The target is a bacterial DUF1232 domain-containing protein: MEEKLRKYCKETDIPQLVKRVEEKLKRTSPTMEYVRNLILDVKLFLRLLTDEEFDLKEEAKRDMVCALLYFVEEKDSIPDWFPIIGLWDDYKVVRYVKNKHADEIARYFSVTKHFIANYF

The starting minibinder has this sequence: GREFVRELRKEIKKIKDPEMKRMLRLIANFIEEVLAKEGIEGVVSKKELYRLMMKVLERYGDSMDDDLAKRVAKTIYDVWKRLQ

Computed backbone of the complex, before any changes:
Amino acid sequence: MEEKLRKYCKETDIPQLVKRVEEKLKRTSPTMEYVRNLILDVKLFLRLLTDEEFDLKEEAKRDMVCALLYFVEEKDSIPDWFPIIGLWDDYKVVRYVKNKHADEIARYFSVTKHFIANYF
Amino acid sequence: GREFVRELRKEIKKIKDPEMKRMLRLIANFIEEVLAKEGIEGVVSKKELYRLMMKVLERYGDSMDDDLAKRVAKTIYDVWKRLQ
Repeated sequence: MEEKLRKYCKETDIPQLVKRVEEKLKRTSPTMEYVRNLILDVKLFLRLLTDEEFDLKEEAKRDMVCALLYFVEEKDSIPDWFPIIGLWDDYKVVRYVKNKHADEIARYFSVTKHFIANYF
Repeated sequence: GREFVRELRKEIKKIKDPEMKRMLRLIANFIEEVLAKEGIEGVVSKKELYRLMMKVLERYGDSMDDDLAKRVAKTIYDVWKRLQ
């Protein structure tokens, strides 16, 4: 999983990444539970990366940027005949990072009142 | 749907990889149940196939690594395409 997470990882402009992620989210229909969970977790990462009042740890920041790059990148390994497996693949990468940094995410919720309301 | 499930089970019999064979048997039984409940007895449309595959991934996706999931999905798709 770490190898997959790093595949598209690069130095990136956060505002530009946010724009790319938001455009893909507009095209992502929440038809299944895992797709809804992917959408929620992607939105969580966007919030953590853009909240100027929260000092996100560098390892968590890098991993969340890498996961979002993975989410927005066009992957040559996704078969043209079966694009839906790409969303499942994205879900596994995003879920991996969410689980890896669960303590940092919990810390965010403990210090921000407004985000809890938006997340749920 | 009866022809799709029948052809899928024929392909499963040809599979030598025990893990792939076991997973596809479980998935074929699940697909048969879904098609029966939804009343899809004839040709399975492309839209219906994609919905089936989303349900398969939701139920069995964590039971397969990436390579197995791709091979399983490829087998199901190839059987479906043959019947079009």

All structures and binding outcomes described here are computed predictions, not measurements.

The first candidate, K70L, changes a lysine in the binder's fourth helix that only grazes target Ser77, Trp81 and Ile85. It is predicted to impair binding relative to the starting design, which remains the reference, meaning the best design so far. No reliable pose emerges, and the lysine's faint contacts do not explain why.

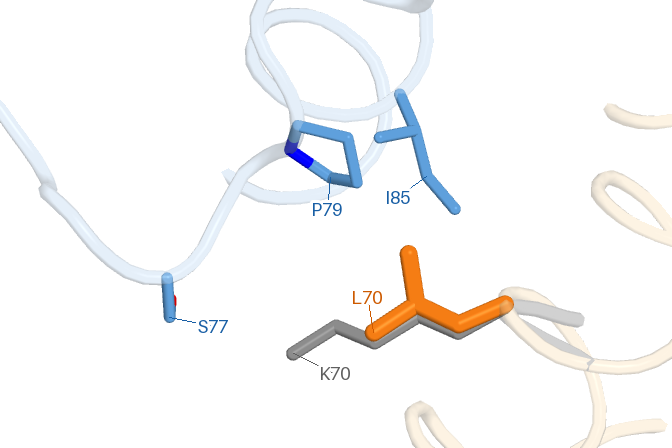
K70L is shown with the old side chain in gray, the new one in orange, and target Ser77, Pro79 and Ile85 in blue. These views use one predicted model apiece and draw its polar contacts as dashes; the text follows the consensus of the predictions, so the two can differ.

M53W replaces a methionine in the binder's third helix that rests against target Phe82. This change is predicted to impair binding. The binder cannot be placed with confidence, perhaps because a rigid indole does not fit where the flexible methionine lies.

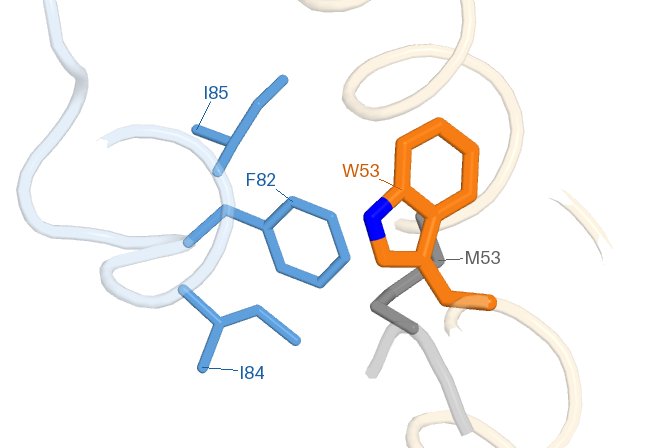
M53W is shown with target Phe82, Ile84 and Ile85.

One position along, M54D puts aspartate in place of a methionine lying against target Met32 and Ile84. Binding is predicted to improve greatly, and this candidate becomes the reference. Asp54 contacts target Met32 and Glu33 and hydrogen bonds to the Glu33 backbone. The pose shifts: binder Met53 and Ala73 leave target Phe82, Met53 meets target Ile84, and binder Tyr50 reaches target Thr31 and Pro83. Binder Glu58 also escapes the like charge of target Glu33. The aspartate probably anchors a more favorable arrangement.

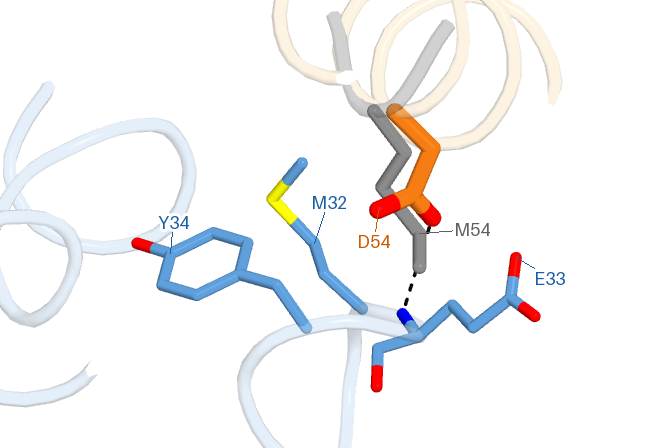
M54D is shown with target Met32, Glu33 and Tyr34, the old binder overlaid on the new pose.

L57W+D66K+A73M alters three binder residues. Leu57, in the third helix, contacts target Tyr34, Ile85 and Trp88. In the fourth, Asp66 forms salt bridges with target Lys4 and Lys92, and Ala73 touches target Ile84 and Ile85. The combination is predicted to impair binding severely and yields no dependable pose. Crowding and charge reversal are both plausible causes.

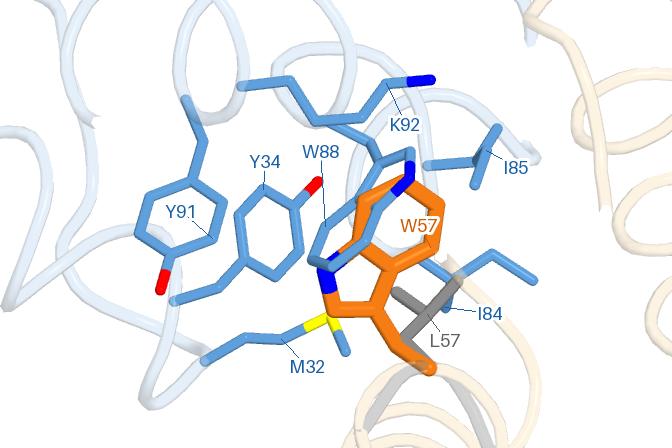
L57W is overlaid on the earlier pose, near target Tyr34, Ile85 and Trp88.

In Y50A+K70R+A73M, the binder gives up a third-helix tyrosine contacting target Thr31, Pro83 and Ile84, a lysine skimming target Ile85 and Asp89, and the alanine beside both isoleucines. Predicted binding is strongly impaired. Ala50 and Arg70 hardly reach the target, Met73 contacts target Ile85, and binder Tyr77 loses target Asp80. Reduced packing may be responsible, though no single change can be blamed.

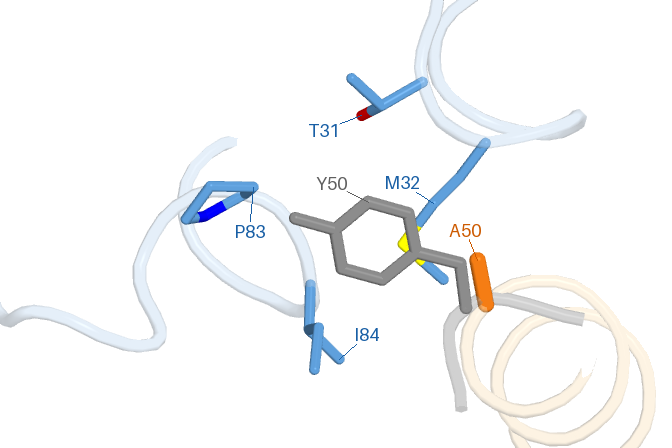
Y50A is shown with target Thr31, Met32, Pro83 and Ile84.

D66W removes the binder aspartate that pairs with target Lys4 and Lys92 but also sits near the like-charged target Asp89. The change is predicted to impair binding. Trp66 lies against target Phe82, Ile85, Gly86 and Asp89, and the backbone of binder Met64 bonds to target Lys92, while binder Tyr50 loses target Pro83. The new contacts apparently fail to repay the lost salt bridges.

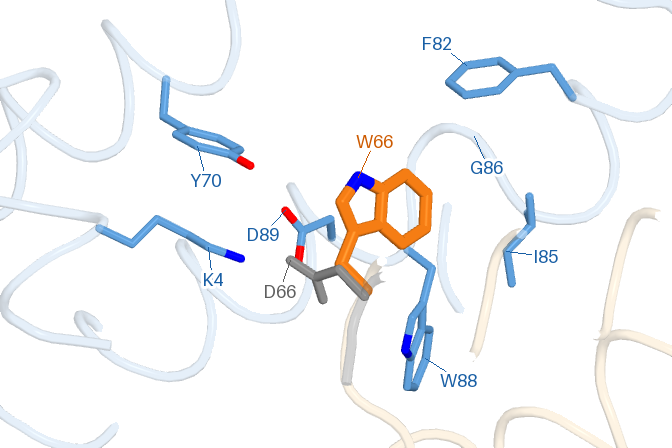
D66W is shown with target Lys4, Phe82, Ile85, Gly86 and Asp89.

L57V shortens the binder leucine seated among target Tyr34, Ile85 and Trp88. The prediction is impaired binding. Val57 keeps both aromatic partners but loses Ile85, although binder Ala69 now touches that residue and the backbone of binder Gly61 bonds to target Trp88. Valine probably fills the site less completely.

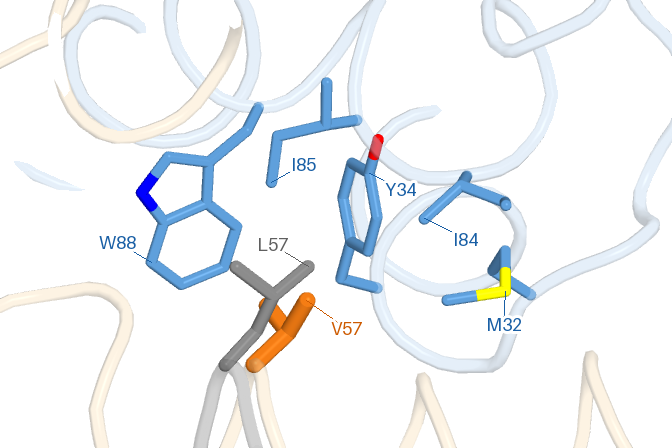
L57V is shown with target Tyr34, Ile85 and Trp88.

L57W, now alone, enlarges the same leucine amid the same three partners. It is predicted to impair binding, even though Trp57 retains them all and adds a hydrogen bond to the backbone of target Ile84. The contacts do not explain this, but together with valine it suggests a site matched to leucine's size and shape.

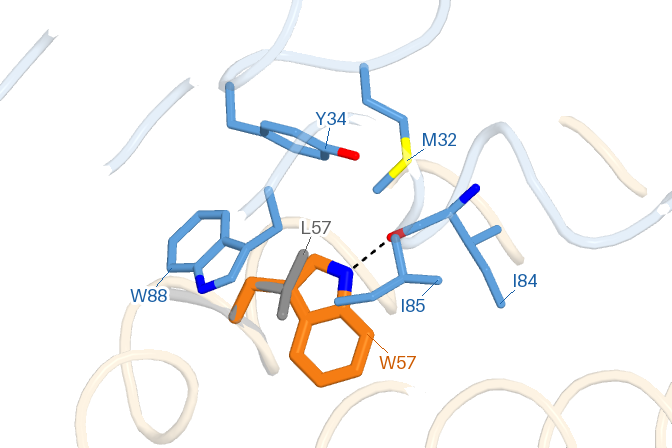
L57W is shown with target Tyr34, Ile84, Ile85 and Trp88.

M53L+A73V+Y77N changes three binder residues around target Ile84. Ala73 also touches target Ile85, and Tyr77, in the fourth helix, also touches target Asp80 and Trp81. Together the changes are predicted to impair binding. The isoleucine contacts persist, but Asn77 lacks the tyrosine's other partners and binder Tyr50 loses target Thr31. These losses may matter, but the individual effects cannot be separated.

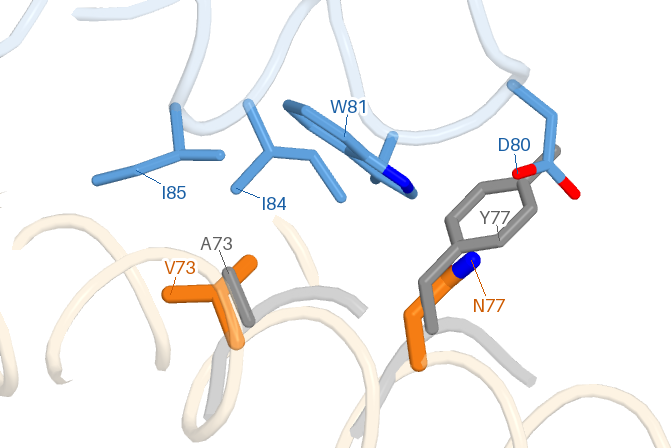
Y77N and A73V are shown with target Asp80, Trp81, Ile84 and Ile85.

M53L by itself exchanges the binder methionine on target Ile84 for a branched side chain. Predicted binding is impaired. Leu53 still meets Ile84, but binder Ala73 loses that contact and binder Tyr50 loses target Pro83. Methionine's slender, flexible chain may let its neighbors settle better.

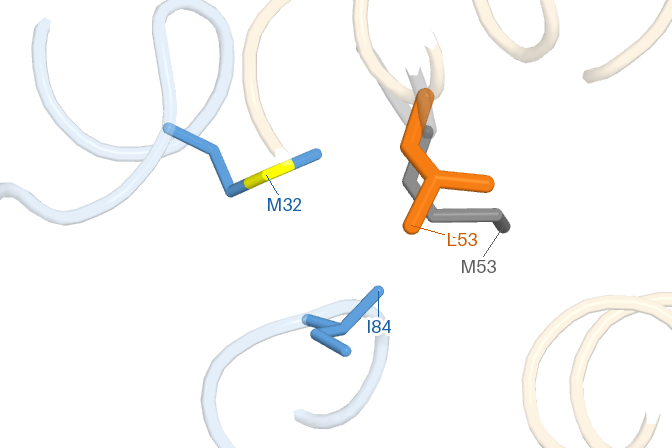
M53L is shown with target Met32 and Ile84.

Y50E introduces glutamate where the binder's tyrosine contacts target Thr31, Pro83 and Ile84. This is predicted to improve binding, and the reference now carries Y50E+M54D. Glu50 rests against target Met32 instead, and binder Tyr77 parts from target Asp80. With no new salt bridge or hydrogen bond from the glutamate, its contacts leave the gain unexplained.

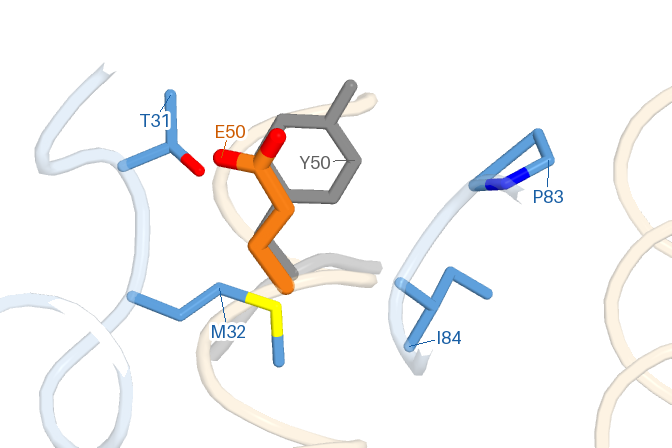
Y50E is shown with target Thr31, Met32, Pro83 and Ile84.

D54G+G61D+Y77K replaces binder Asp54, here bonded to the backbone of target Glu33 and Tyr34, along with Gly61, which brushes target Trp88, and Tyr77, now against target Pro83. The set is predicted to impair binding greatly, and no credible pose results. Loss of the aspartate's hydrogen bonds is a likely contributor, though either new charge could also interfere.

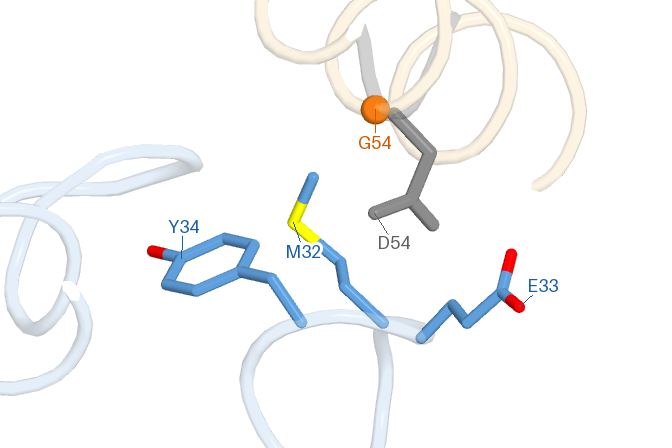
D54G is overlaid on the earlier pose, near target Met32, Glu33 and Tyr34.

L57F+D66Y+K74A changes the binder leucine among target Tyr34, Ile85 and Trp88, the aspartate bridging target Lys4 and Lys92, and a fourth-helix lysine on target Phe82. A severe impairment of binding is predicted, with the binder's placement left uncertain. Disturbing a hydrophobic site and the salt bridges at once may be more than the interface tolerates.

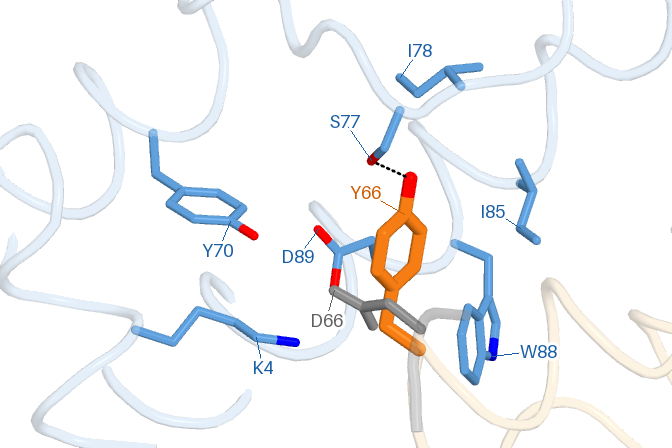
D66Y is shown with target Lys4, Ile78, Ile85, Trp88 and Asp89.

M53Q+D54L+D62S lies wholly in the binder's third helix, where Met53 touches target Ile84, Asp54 bonds to the target backbone, and Asp62 pairs with target Arg95. These changes are predicted to impair binding sharply. No trustworthy pose is found, plausibly because each removes useful chemistry: a nonpolar surface, a hydrogen-bond acceptor and a complementary charge.

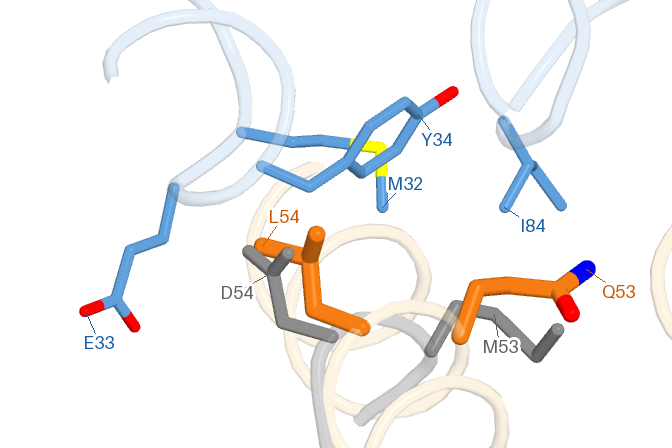
D54L and M53Q are overlaid on the earlier pose, near target Met32, Glu33, Tyr34 and Ile84.

L49F+D67K+A69L involves binder Leu49, in the third helix, and Asp67 and Ala69, in the fourth. Leu49 only just reaches target Ile84, Ala69 grazes target Ile85, and Asp67 has no consistent partner. Binding is predicted to improve, and all three changes join the reference. Phe49 settles against target Ile84, Leu69 meets target Ile85 and Trp88, and the backbone of binder Gly61 bonds to Trp88. Lys67 makes no lasting target contact. Fuller hydrophobic packing is the likely explanation, although none of the three is tested alone.

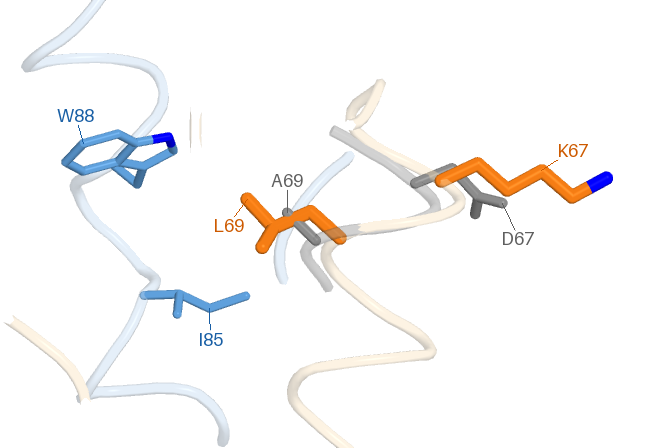
A69L and D67K are shown with target Ile85 and Trp88.

D66S puts a small neutral residue in place of the binder aspartate that pairs with target Lys4 and Lys92 near Asp89. It is predicted to impair binding. Ser66 hydrogen bonds to target Asp89, but the salt bridges disappear, as does the bond from binder Lys70 to the backbone of target Ser77. As with tryptophan, relieving the repulsion seems worth less than keeping the attractions.

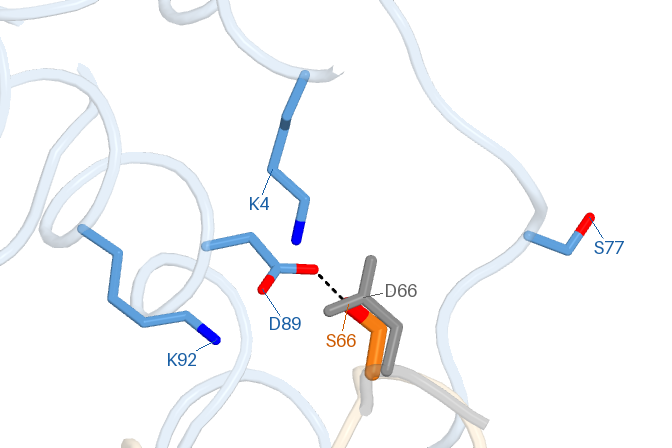
D66S is shown with target Lys4, Ser77, Asp89 and Lys92.

E50K+D66S+A73G combines that change with replacements of binder Glu50, now only skimming target Thr31, Met32 and Ile84, and binder Ala73, which contacts target Ile85. Predicted binding is heavily impaired. Lys50 meets target Met32, Ser66 again trades the salt bridges for a bond to target Asp89, and Gly73 scarcely reaches Ile85. Glycine may also loosen the helix, but its share is not isolated.

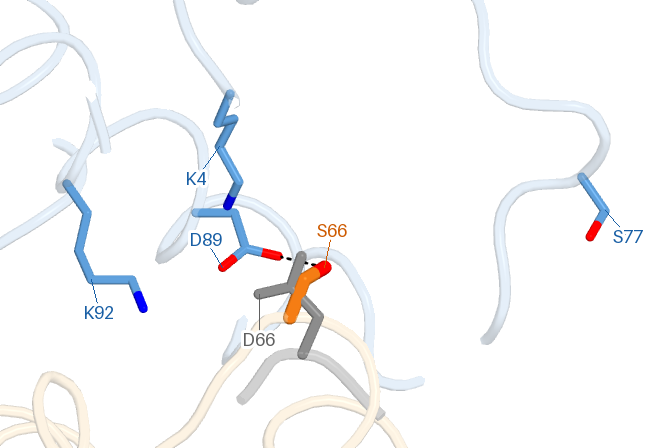
D66S is shown within this combination, beside target Lys4, Ser77, Asp89 and Lys92.

E50K alone reverses the charge of the binder glutamate lying loosely by target Thr31, Met32 and Ile84. The reversal is predicted to impair binding. Lys50 contacts Met32, and binder Lys70 and Tyr77 gain target Trp81, but Lys70 loses its bond to target Ser77. The cost may therefore be indirect.

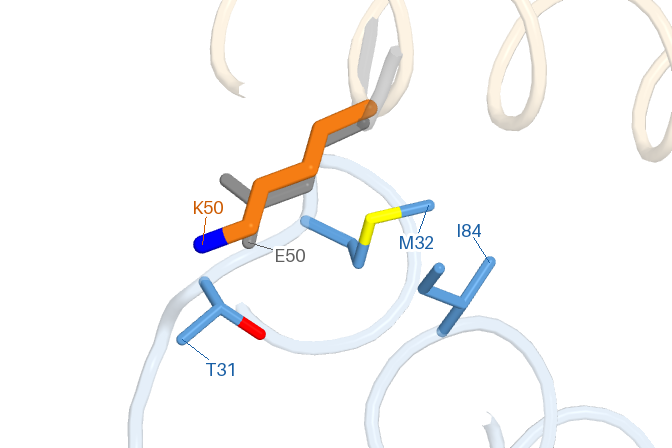
E50K is shown with target Thr31, Met32 and Ile84.

E50D shortens the same lightly engaged glutamate while preserving its charge. This change is predicted to impair binding greatly. Asp50 also contacts target Met32, which does not account for so large an effect. Negative charge alone appears insufficient, and glutamate's longer reach or greater helix propensity may matter.

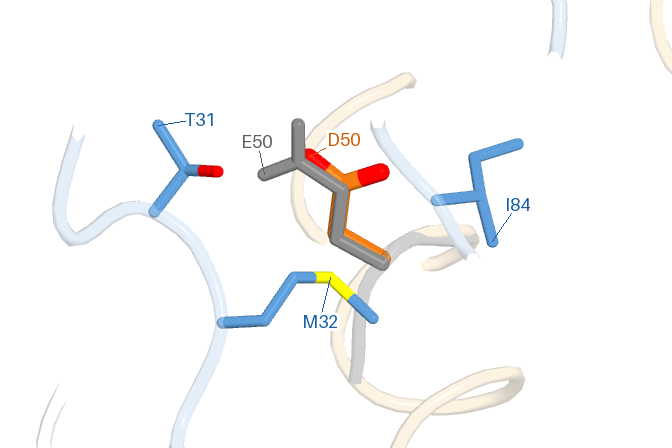
E50D is shown with target Thr31, Met32 and Ile84.

The best design overall carries L49F+Y50E+M54D+D67K+A69L, has a confidently modelled interface, and is predicted to bind far better than the start: GREFVRELRKEIKKIKDPEMKRMLRLIANFIEEVLAKEGIEGVVSKKEFERLMDKVLERYGDSMDDKLLKRVAKTIYDVWKRLQ

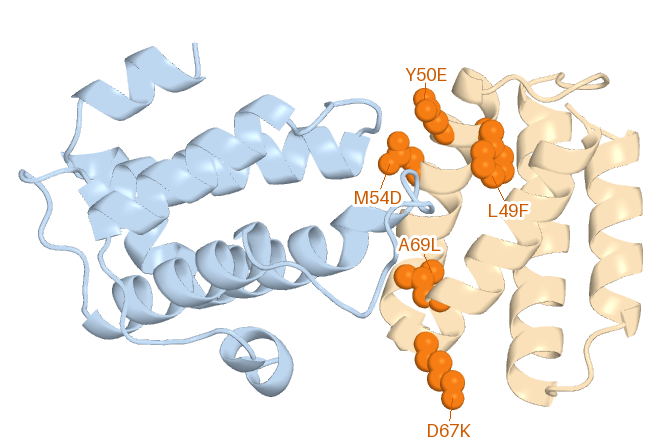
The whole final complex shows the target in pale blue, the binder in pale orange, and side chains that differ from the start as orange spheres.

For this target, the predictions favor a binder that covers Tyr34, Ile84, Ile85 and Trp88 with well-fitted nonpolar side chains. Binder Phe49 and Met53 cover target Ile84, binder Leu57 and Leu69 share target Ile85 and Trp88, with Leu57 also reaching Tyr34, and binder Ala73 sits against Ile85. Fit seems to matter more than bulk: methionine is preferred to leucine or tryptophan at position 53, and leucine to valine or tryptophan at 57.

Around this patch, the predictions favor polar anchors. Binder Asp54, the single change with the largest predicted benefit, bonds to the backbone of target Glu33 and Tyr34. Binder Asp66 pairs with target Lys4 and Lys92, and binder Lys70 bonds to the backbone of target Ser77. Binder Gly61 and Asp62 engage target Trp88 and Arg95, respectively, though neither is tested alone. Glutamate is the preferred residue among those tried at binder position 50, despite its sparse contacts. The changes to avoid are those that remove these anchors or reshape the side chains at 53 and 57, even when the replacement makes new contacts of its own.